User: The target is cyclin-dependent kinase 5 activator from Pancrustacea: MGTGTRASTSELLKCLGMFLHDRCRKLRDFQAGDAVMWLRAVDRSLLLQGWQDVAFINPANVVFVYMLVRELVDGEETKEAELQAAVLTCLYLSYSYMGNEISYPLKPFLVEDSKDKFWDRCLLIVNRLSSNMLRINAEPGFFTEIFTELKACGMNTSANAGGNLPCGAA
The starting nanobody, numbered sequentially like the target, is: EVQLVESGGGLVQAGESLRLSCAASGSTSNIQLSGWYRQPPGKQREGVAAISSKGYTLYAESVKGRFAISKANAKNTVYLQMNSLRPEDTAVYYCKVRVGKVDYWGQGTQVTVSS

Predicted starting complex, target first:
Amino acid sequence: MGTGTRASTSELLKCLGMFLHDRCRKLRDFQAGDAVMWLRAVDRSLLLQGWQDVAFINPANVVFVYMLVRELVDGEETKEAELQAAVLTCLYLSYSYMGNEISYPLKPFLVEDSKDKFWDRCLLIVNRLSSNMLRINAEPGFFTEIFTELKACGMNTSANAGGNLPCGAA
Amino acid sequence: EVQLVESGGGLVQAGESLRLSCAASGSTSNIQLSGWYRQPPGKQREGVAAISSKGYTLYAESVKGRFAISKANAKNTVYLQMNSLRPEDTAVYYCKVRVGKVDYWGQGTQVTVSS
């Protein structure tokens, strides 16, 4: 959580969905709300399996996921399942980073049946972005920077897209 | 080229601990990611743990809380501390490192956990 910065999990999820929708122009049937549904489905699955009495996703998880997907999703994606796999793998990494000693089940995060493909995707992400993963929890200024960028994604409407805060990584 | 030598495998009783070591030699200056895989009898090789050059660690769900990966950069060595071992941890354990876009593998070390 960034100092002095507040937004609800639902607000940040909307911003993330809008970012992904705007980035993934080759996915004609993909809607911003679809990404929100994917992430909420993980919480529902974990609750139903008895892993938690309340939803796991919080603002910090959403900011963490955004930090990763802004670098990983370049807009060339042609299959929604590829995007979903990337997004849910990023969510899994955010949960493992929270320092819990509990080993979460993988099934809610798997789009495909292969644990090997999931592991390989995790390794590619860690290999590329582990510095950022370590910084976002250690440096409040970095967290605030990423948070602010994500919020700007939710403020970019068709009426004002060109005049507002920067959204997304370069 | 990078060569990897694993050591520390063996036969142990359930509940005991082992520590695996993986010493890297050769052109090791740009190791970006180091890790451990295992191949249980009759099954496909699976990832166990990984550590990035910056120290970020990742664990398979079946070993989290029981296994710990670490590295000693001065020795170009990666360790896997395996605690609370179970019979299902029985496997050949392989070390892997990534340098650039190339993965290098060790020859493997056998870990057998008896009940």

Expert: Every structure and effect on binding here is a computational prediction, not a measurement.

User: The first candidate combines K54N and Y59I in CDR2 with K96I in CDR3. Binder K54 grazes target S130, S131 and L134, Y59 grazes Y92 and W119, and K96 grazes L123. What happens?

Expert: Predicted affinity decreases sharply, and no reliable bound arrangement emerges. Such faint contacts don't explain the loss, and no single substitution can be blamed.

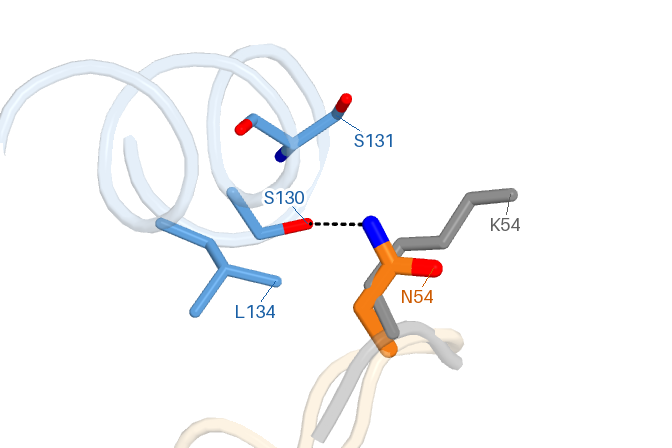
K54N beside target S130, S131 and L134, with the old side chain gray, the new one orange and target residues blue. These views use one predicted model apiece and draw its polar contacts as dashes; the text follows the consensus of the predictions, so the two can differ.

User: What about Q32Y in CDR1, where the glutamine brushes target N127?

Expert: It is predicted to diminish binding greatly. The nanobody's placement becomes uncertain, perhaps because a bulky ring fits poorly at this edge of the interface.

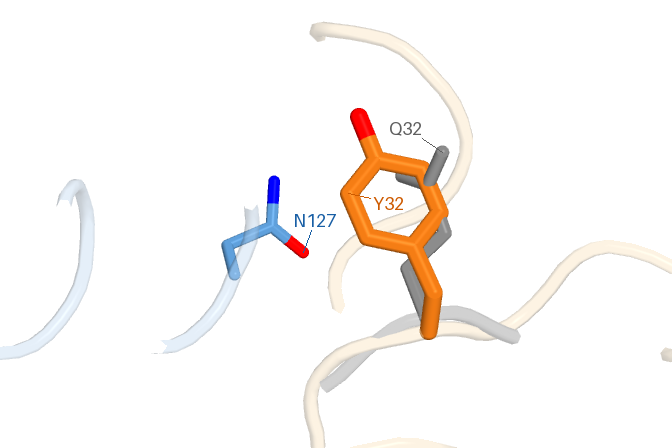
Q32Y on the parent's pose, near target N127.

User: Next come A50S, Y56W and K96Q. In CDR2, A50 lightly touches target W119 and L123, while Y56 rests against Y97, V126, S130, M133 and L134. Binder K96 skims target L123.

Expert: This is a much poorer predicted binder, with no dependable pose. Two substitutions alter side chains facing largely hydrophobic surface, but their effects can't be separated.

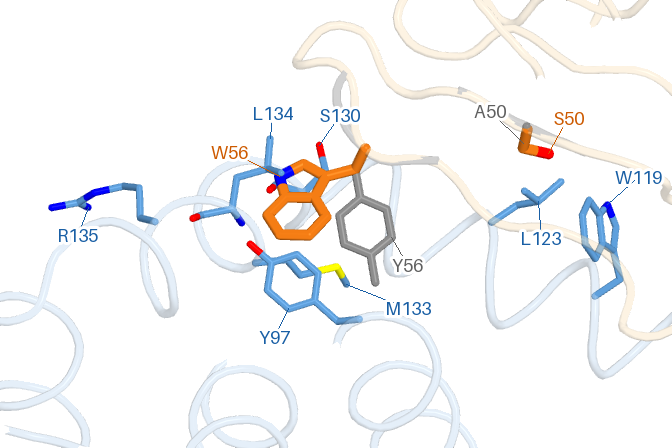
Y56W and A50S on the parent's pose, with target Y97, W119, L123, M133 and L134.

User: And A50V alone, beside target W119 and L123?

Expert: The substitution is predicted to be very harmful. No convincing complex forms. Valine suits greasy neighbors chemically, so its branched shape may need more room than is available.

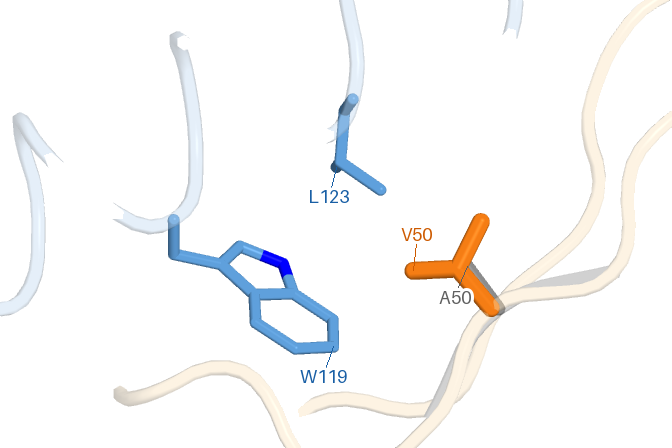
A50V on the parent's pose, beside target W119 and L123.

User: What does Y56N do to the ring's contacts with target Y97, V126, S130, M133 and L134?

Expert: Predicted affinity decreases steeply, leaving no trustworthy pose. A short, polar asparagine probably cannot cover this mostly nonpolar patch.

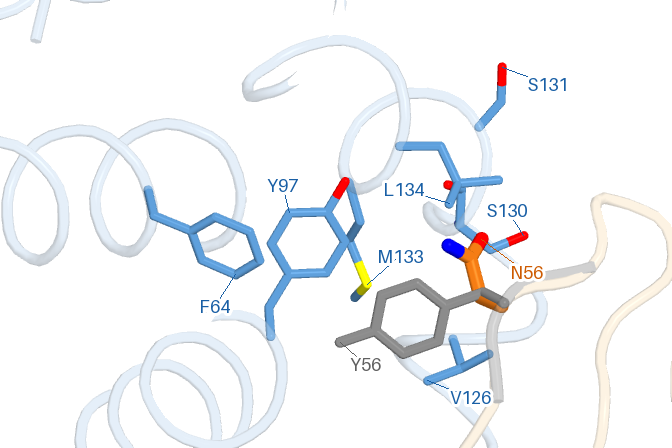
Y56N on the parent's pose, among target Y97, V126, M133 and L134.

User: How about Y56K, against that same patch?

Expert: Lysine also makes a far poorer predicted binder, without a settled position on the target. It has more reach, but burying its charge among hydrophobic side chains is likely costly.

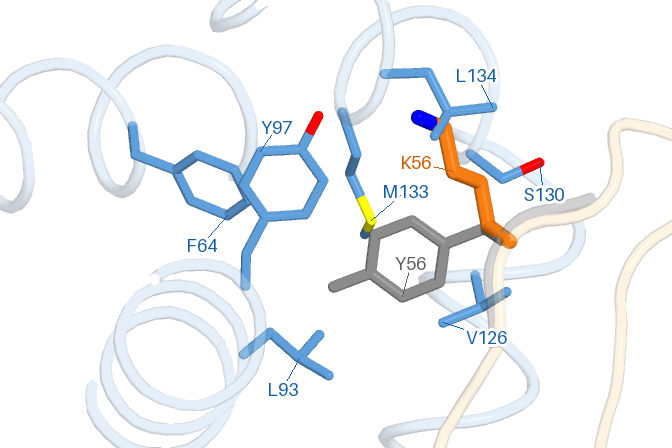
Y56K on the parent's pose, facing target Y97, V126, M133 and L134.

User: Binder L58, in CDR2, lies against target W119 and C122. How does L58Y fare?

Expert: It is predicted to diminish binding severely, and the docking becomes unreliable. The ring's bulk or its hydroxyl could be responsible, and this candidate can't distinguish them.

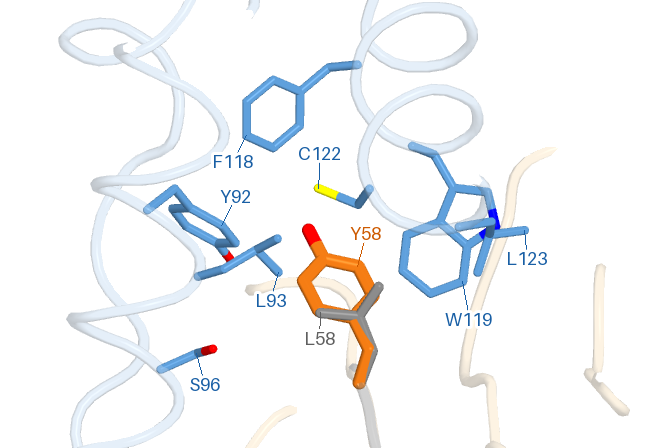
L58Y on the parent's pose, near target Y92, L93, W119 and C122.

User: S52 in CDR2 hydrogen-bonds to target S130. What follows from S52E?

Expert: Predicted affinity decreases. The glutamate keeps a hydrogen bond to S130 and presses against V126 and S130, while binder K54 gains a hydrogen bond to target S131. Despite those additions, placing a charge beside nonpolar V126 may cost more than it returns.

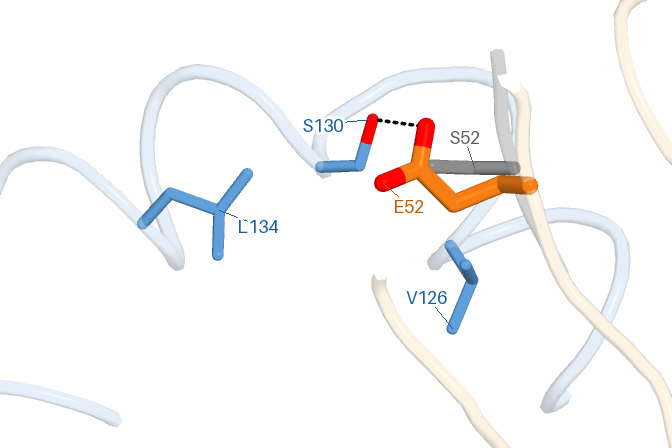
S52E with target V126, S130 and L134.

User: Y56F removes the hydroxyl from the ring lying on target Y97, V126, S130, M133 and L134. What is the effect?

Expert: It is predicted to boost binding, and this candidate replaces the starting design as the parent. Phenylalanine touches the same residues. The hydroxyl had no modelled hydrogen bond to the target, so removing it plausibly avoids burying an unpaired polar group.

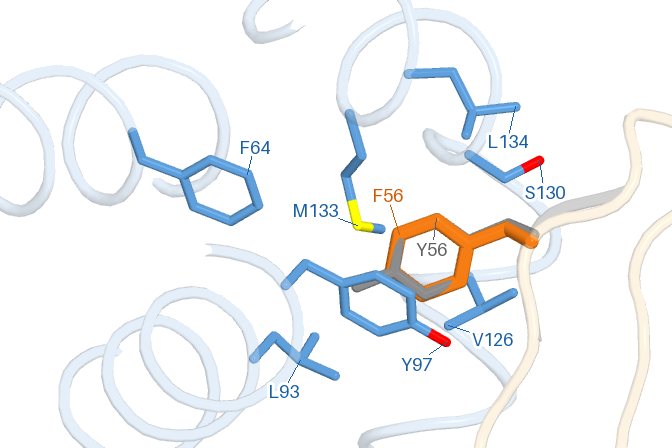
Y56F among target Y97, V126, S130, M133 and L134.

User: K54E reverses the charge of a side chain that only skims target S130, S131 and L134. How does it compare?

Expert: It is a better predicted binder, so the parent now carries Y56F and K54E. The glutamate hydrogen-bonds to target S130 and sits against S131. A carboxylate is a good acceptor for a serine hydroxyl, which may explain the gain.

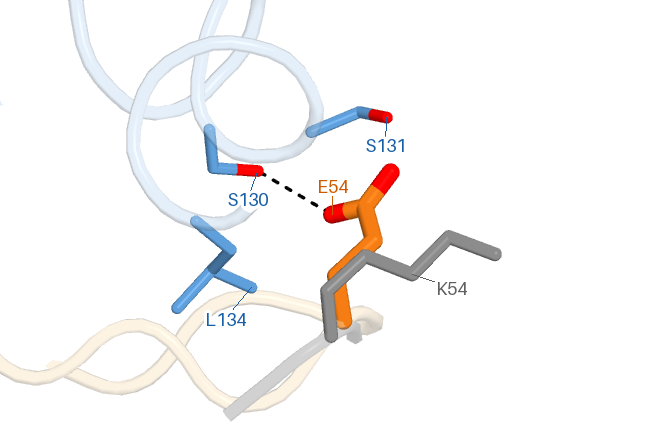
K54E beside target S130, S131 and L134.

User: Consider Q32S, E54A and F56W together. Q32 brushes target N127, E54 bonds to S130 and touches S131, and F56 covers the patch around M133.

Expert: Predicted affinity is about unchanged, and the parent stays. S32 hydrogen-bonds to target N127, while A54 touches S130 without the former bond. W56 trades target Y97 for F64, and binder L58 reaches target L123. Gains and losses may cancel, but tryptophan can evidently be accommodated at 56 in this setting.

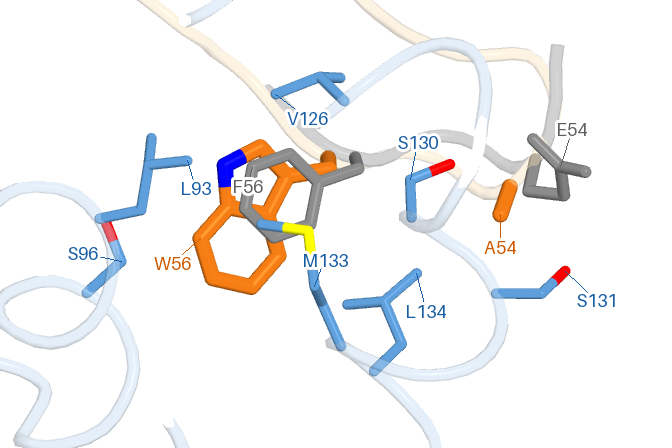
F56W and E54A with target V126, S130, S131, M133 and L134.

User: What about L33I in CDR1, where the leucine leans on target L123?

Expert: It is predicted to be harmless, though no improvement, and isn't kept. Isoleucine contacts target V126 instead, apparently exchanging one hydrophobic contact for a comparable one.

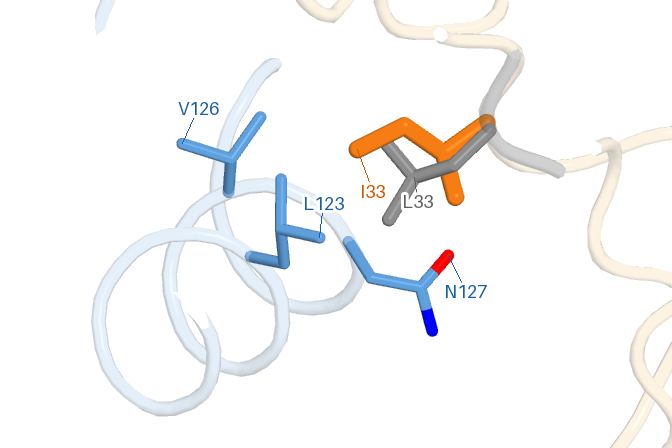
L33I near target L123, V126 and N127.

User: Now take E54L, L58E and Y59G. E54 bonds to target S130, L58 meets W119 and C122, and Y59 grazes Y92 and W119.

Expert: Together they are predicted to be very harmful, and no credible pose remains. Losing a hydrogen bond, putting a charge against target W119 and loosening the backbone with glycine could each contribute.

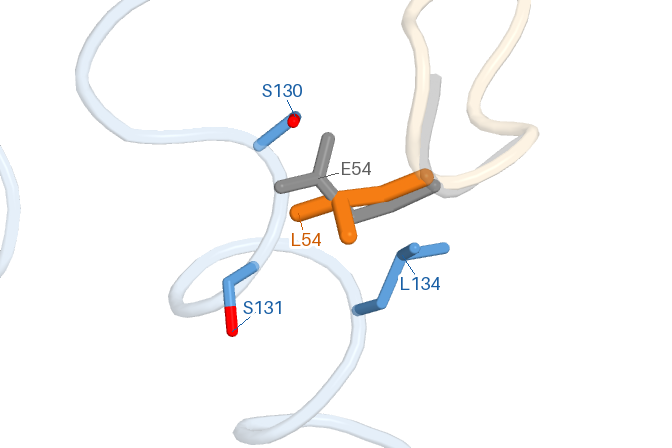
E54L on the parent's pose, beside target S130, S131 and L134.

User: What of Q32L, E54K and F56Y? The parent's residues there touch target N127, the S130 and S131 pair, and the M133 patch, respectively.

Expert: Predicted affinity decreases greatly, with no well-defined complex. This undoes both earlier gains and amounts to the starting design plus Q32L. Since the starting design does have a defined pose, leucine near polar target N127 probably adds harm of its own.

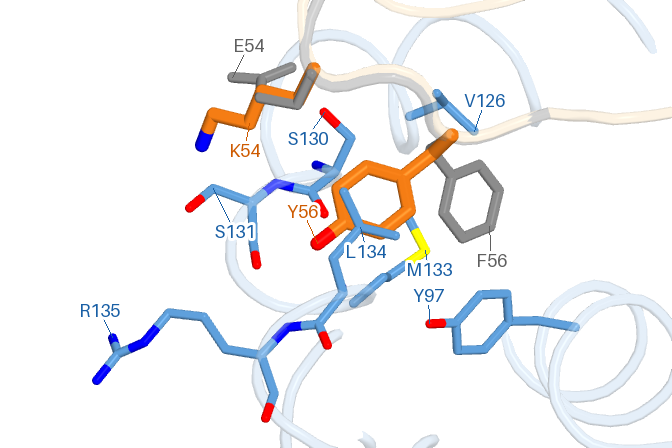
F56Y and E54K on the parent's pose, with target Y97, S130, S131 and M133.

User: Another candidate has F56L, L58F and Y59M. F56 covers the M133 patch on the target, L58 lies on W119 and C122, and Y59 skims Y92 and W119.

Expert: The combination is predicted to boost binding and becomes the parent. L56 keeps the same partners, and M59 remains peripheral. F58 spreads across target Y92, L93, W119, C122 and L123.

Elsewhere, binder A50 settles against target L123, the backbone of binder T57 hydrogen-bonds to target Y97, and framework E61 bonds to target Y92. Framework K64 loses its contact with target S103.

Fuller hydrophobic coverage by F58 is a plausible reason, though no substitution is isolated. Its fit hints that the hydroxyl was the trouble with L58Y, but the neighboring residues differ too.

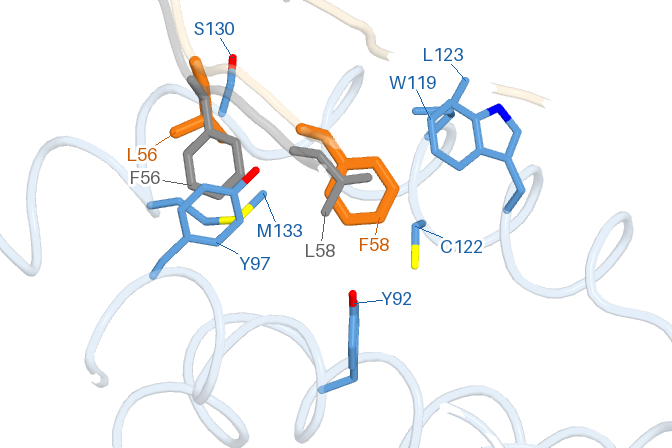
F56L and L58F with target Y92, Y97, W119, C122, L123 and M133.

User: How do Q32Y, L56F and T57D fare? Q32 brushes target N127, L56 occupies the M133 patch, and T57 in CDR2 bonds to target Y97 through its backbone.

Expert: They give a much poorer predicted binder. Y32 still only grazes N127 and F56 keeps the same partners, but D57 makes no stable target contact. Binder A50 and F58 lose target L123, and L33 loses N127, although E61 gains contact with target P105 and a bond to the L106 backbone.

The interface seems to shift away from L123. Q32Y was predicted to be harmful alone, so the blame can't simply go to T57D.

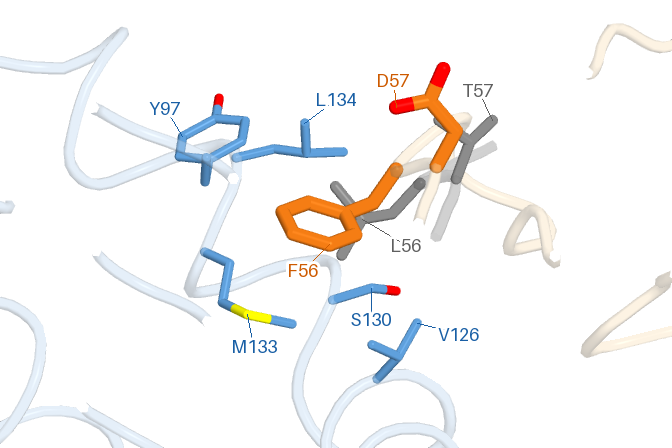
L56F and T57D with target Y97, V126, S130, M133 and L134.

User: And L33G, where the leucine now rests on target L123 and N127?

Expert: Predicted affinity decreases substantially. Glycine loses L123 and scarcely reaches N127. Given that isoleucine was tolerated, this position probably needs a hydrophobic side chain to fill the space against the target helix.

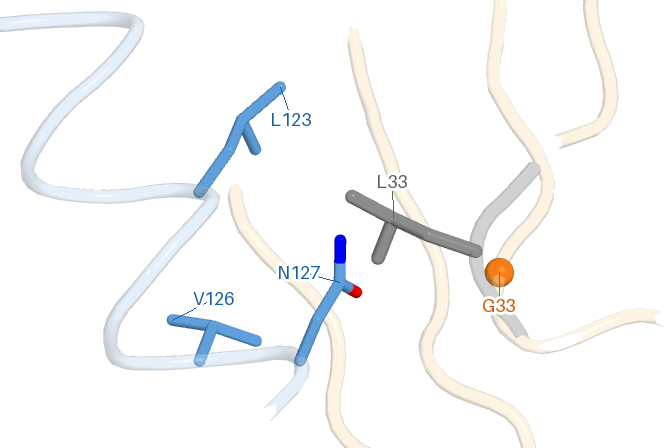
L33G near target L123, V126 and N127.

User: Which design comes out best overall?

Expert: The current parent, carrying K54E, Y56L, L58F and Y59M, is a far better predicted binder than the starting design, with a confidently modelled interface.

Its sequence is: EVQLVESGGGLVQAGESLRLSCAASGSTSNIQLSGWYRQPPGKQREGVAAISSEGLTFMAESVKGRFAISKANAKNTVYLQMNSLRPEDTAVYYCKVRVGKVDYWGQGTQVTVSS

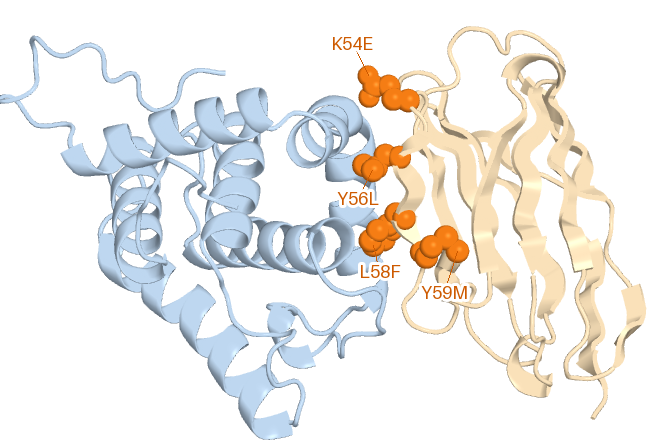
The final complex, with the target pale blue, the binder pale orange and side chains that differ from the start as orange spheres.

User: What does this target want from a binder?

Expert: The predictions favor hydrophobic coverage of its helices, mainly by CDR2. Binder position 56 suits a nonpolar side chain, such as leucine or phenylalanine, against target Y97, V126, M133 and L134. The best design puts phenylalanine at 58, against target W119 and its neighbors. Position 33 favors leucine or isoleucine, and 50 a small alanine.

Polar contacts surround that core. Binder S52 and E54 hydrogen-bond to target S130, and the T57 backbone to target Y97. From the framework, Y37 bonds to target W119, E61 to Y92, S103 and the Y104 backbone, and K64 to Y92 and S96, though these framework residues were never varied.

The predictions argue against asparagine or lysine at binder position 56, tyrosine at 58, glutamate at 52, valine at 50, glycine at 33, and tyrosine or probably leucine at 32.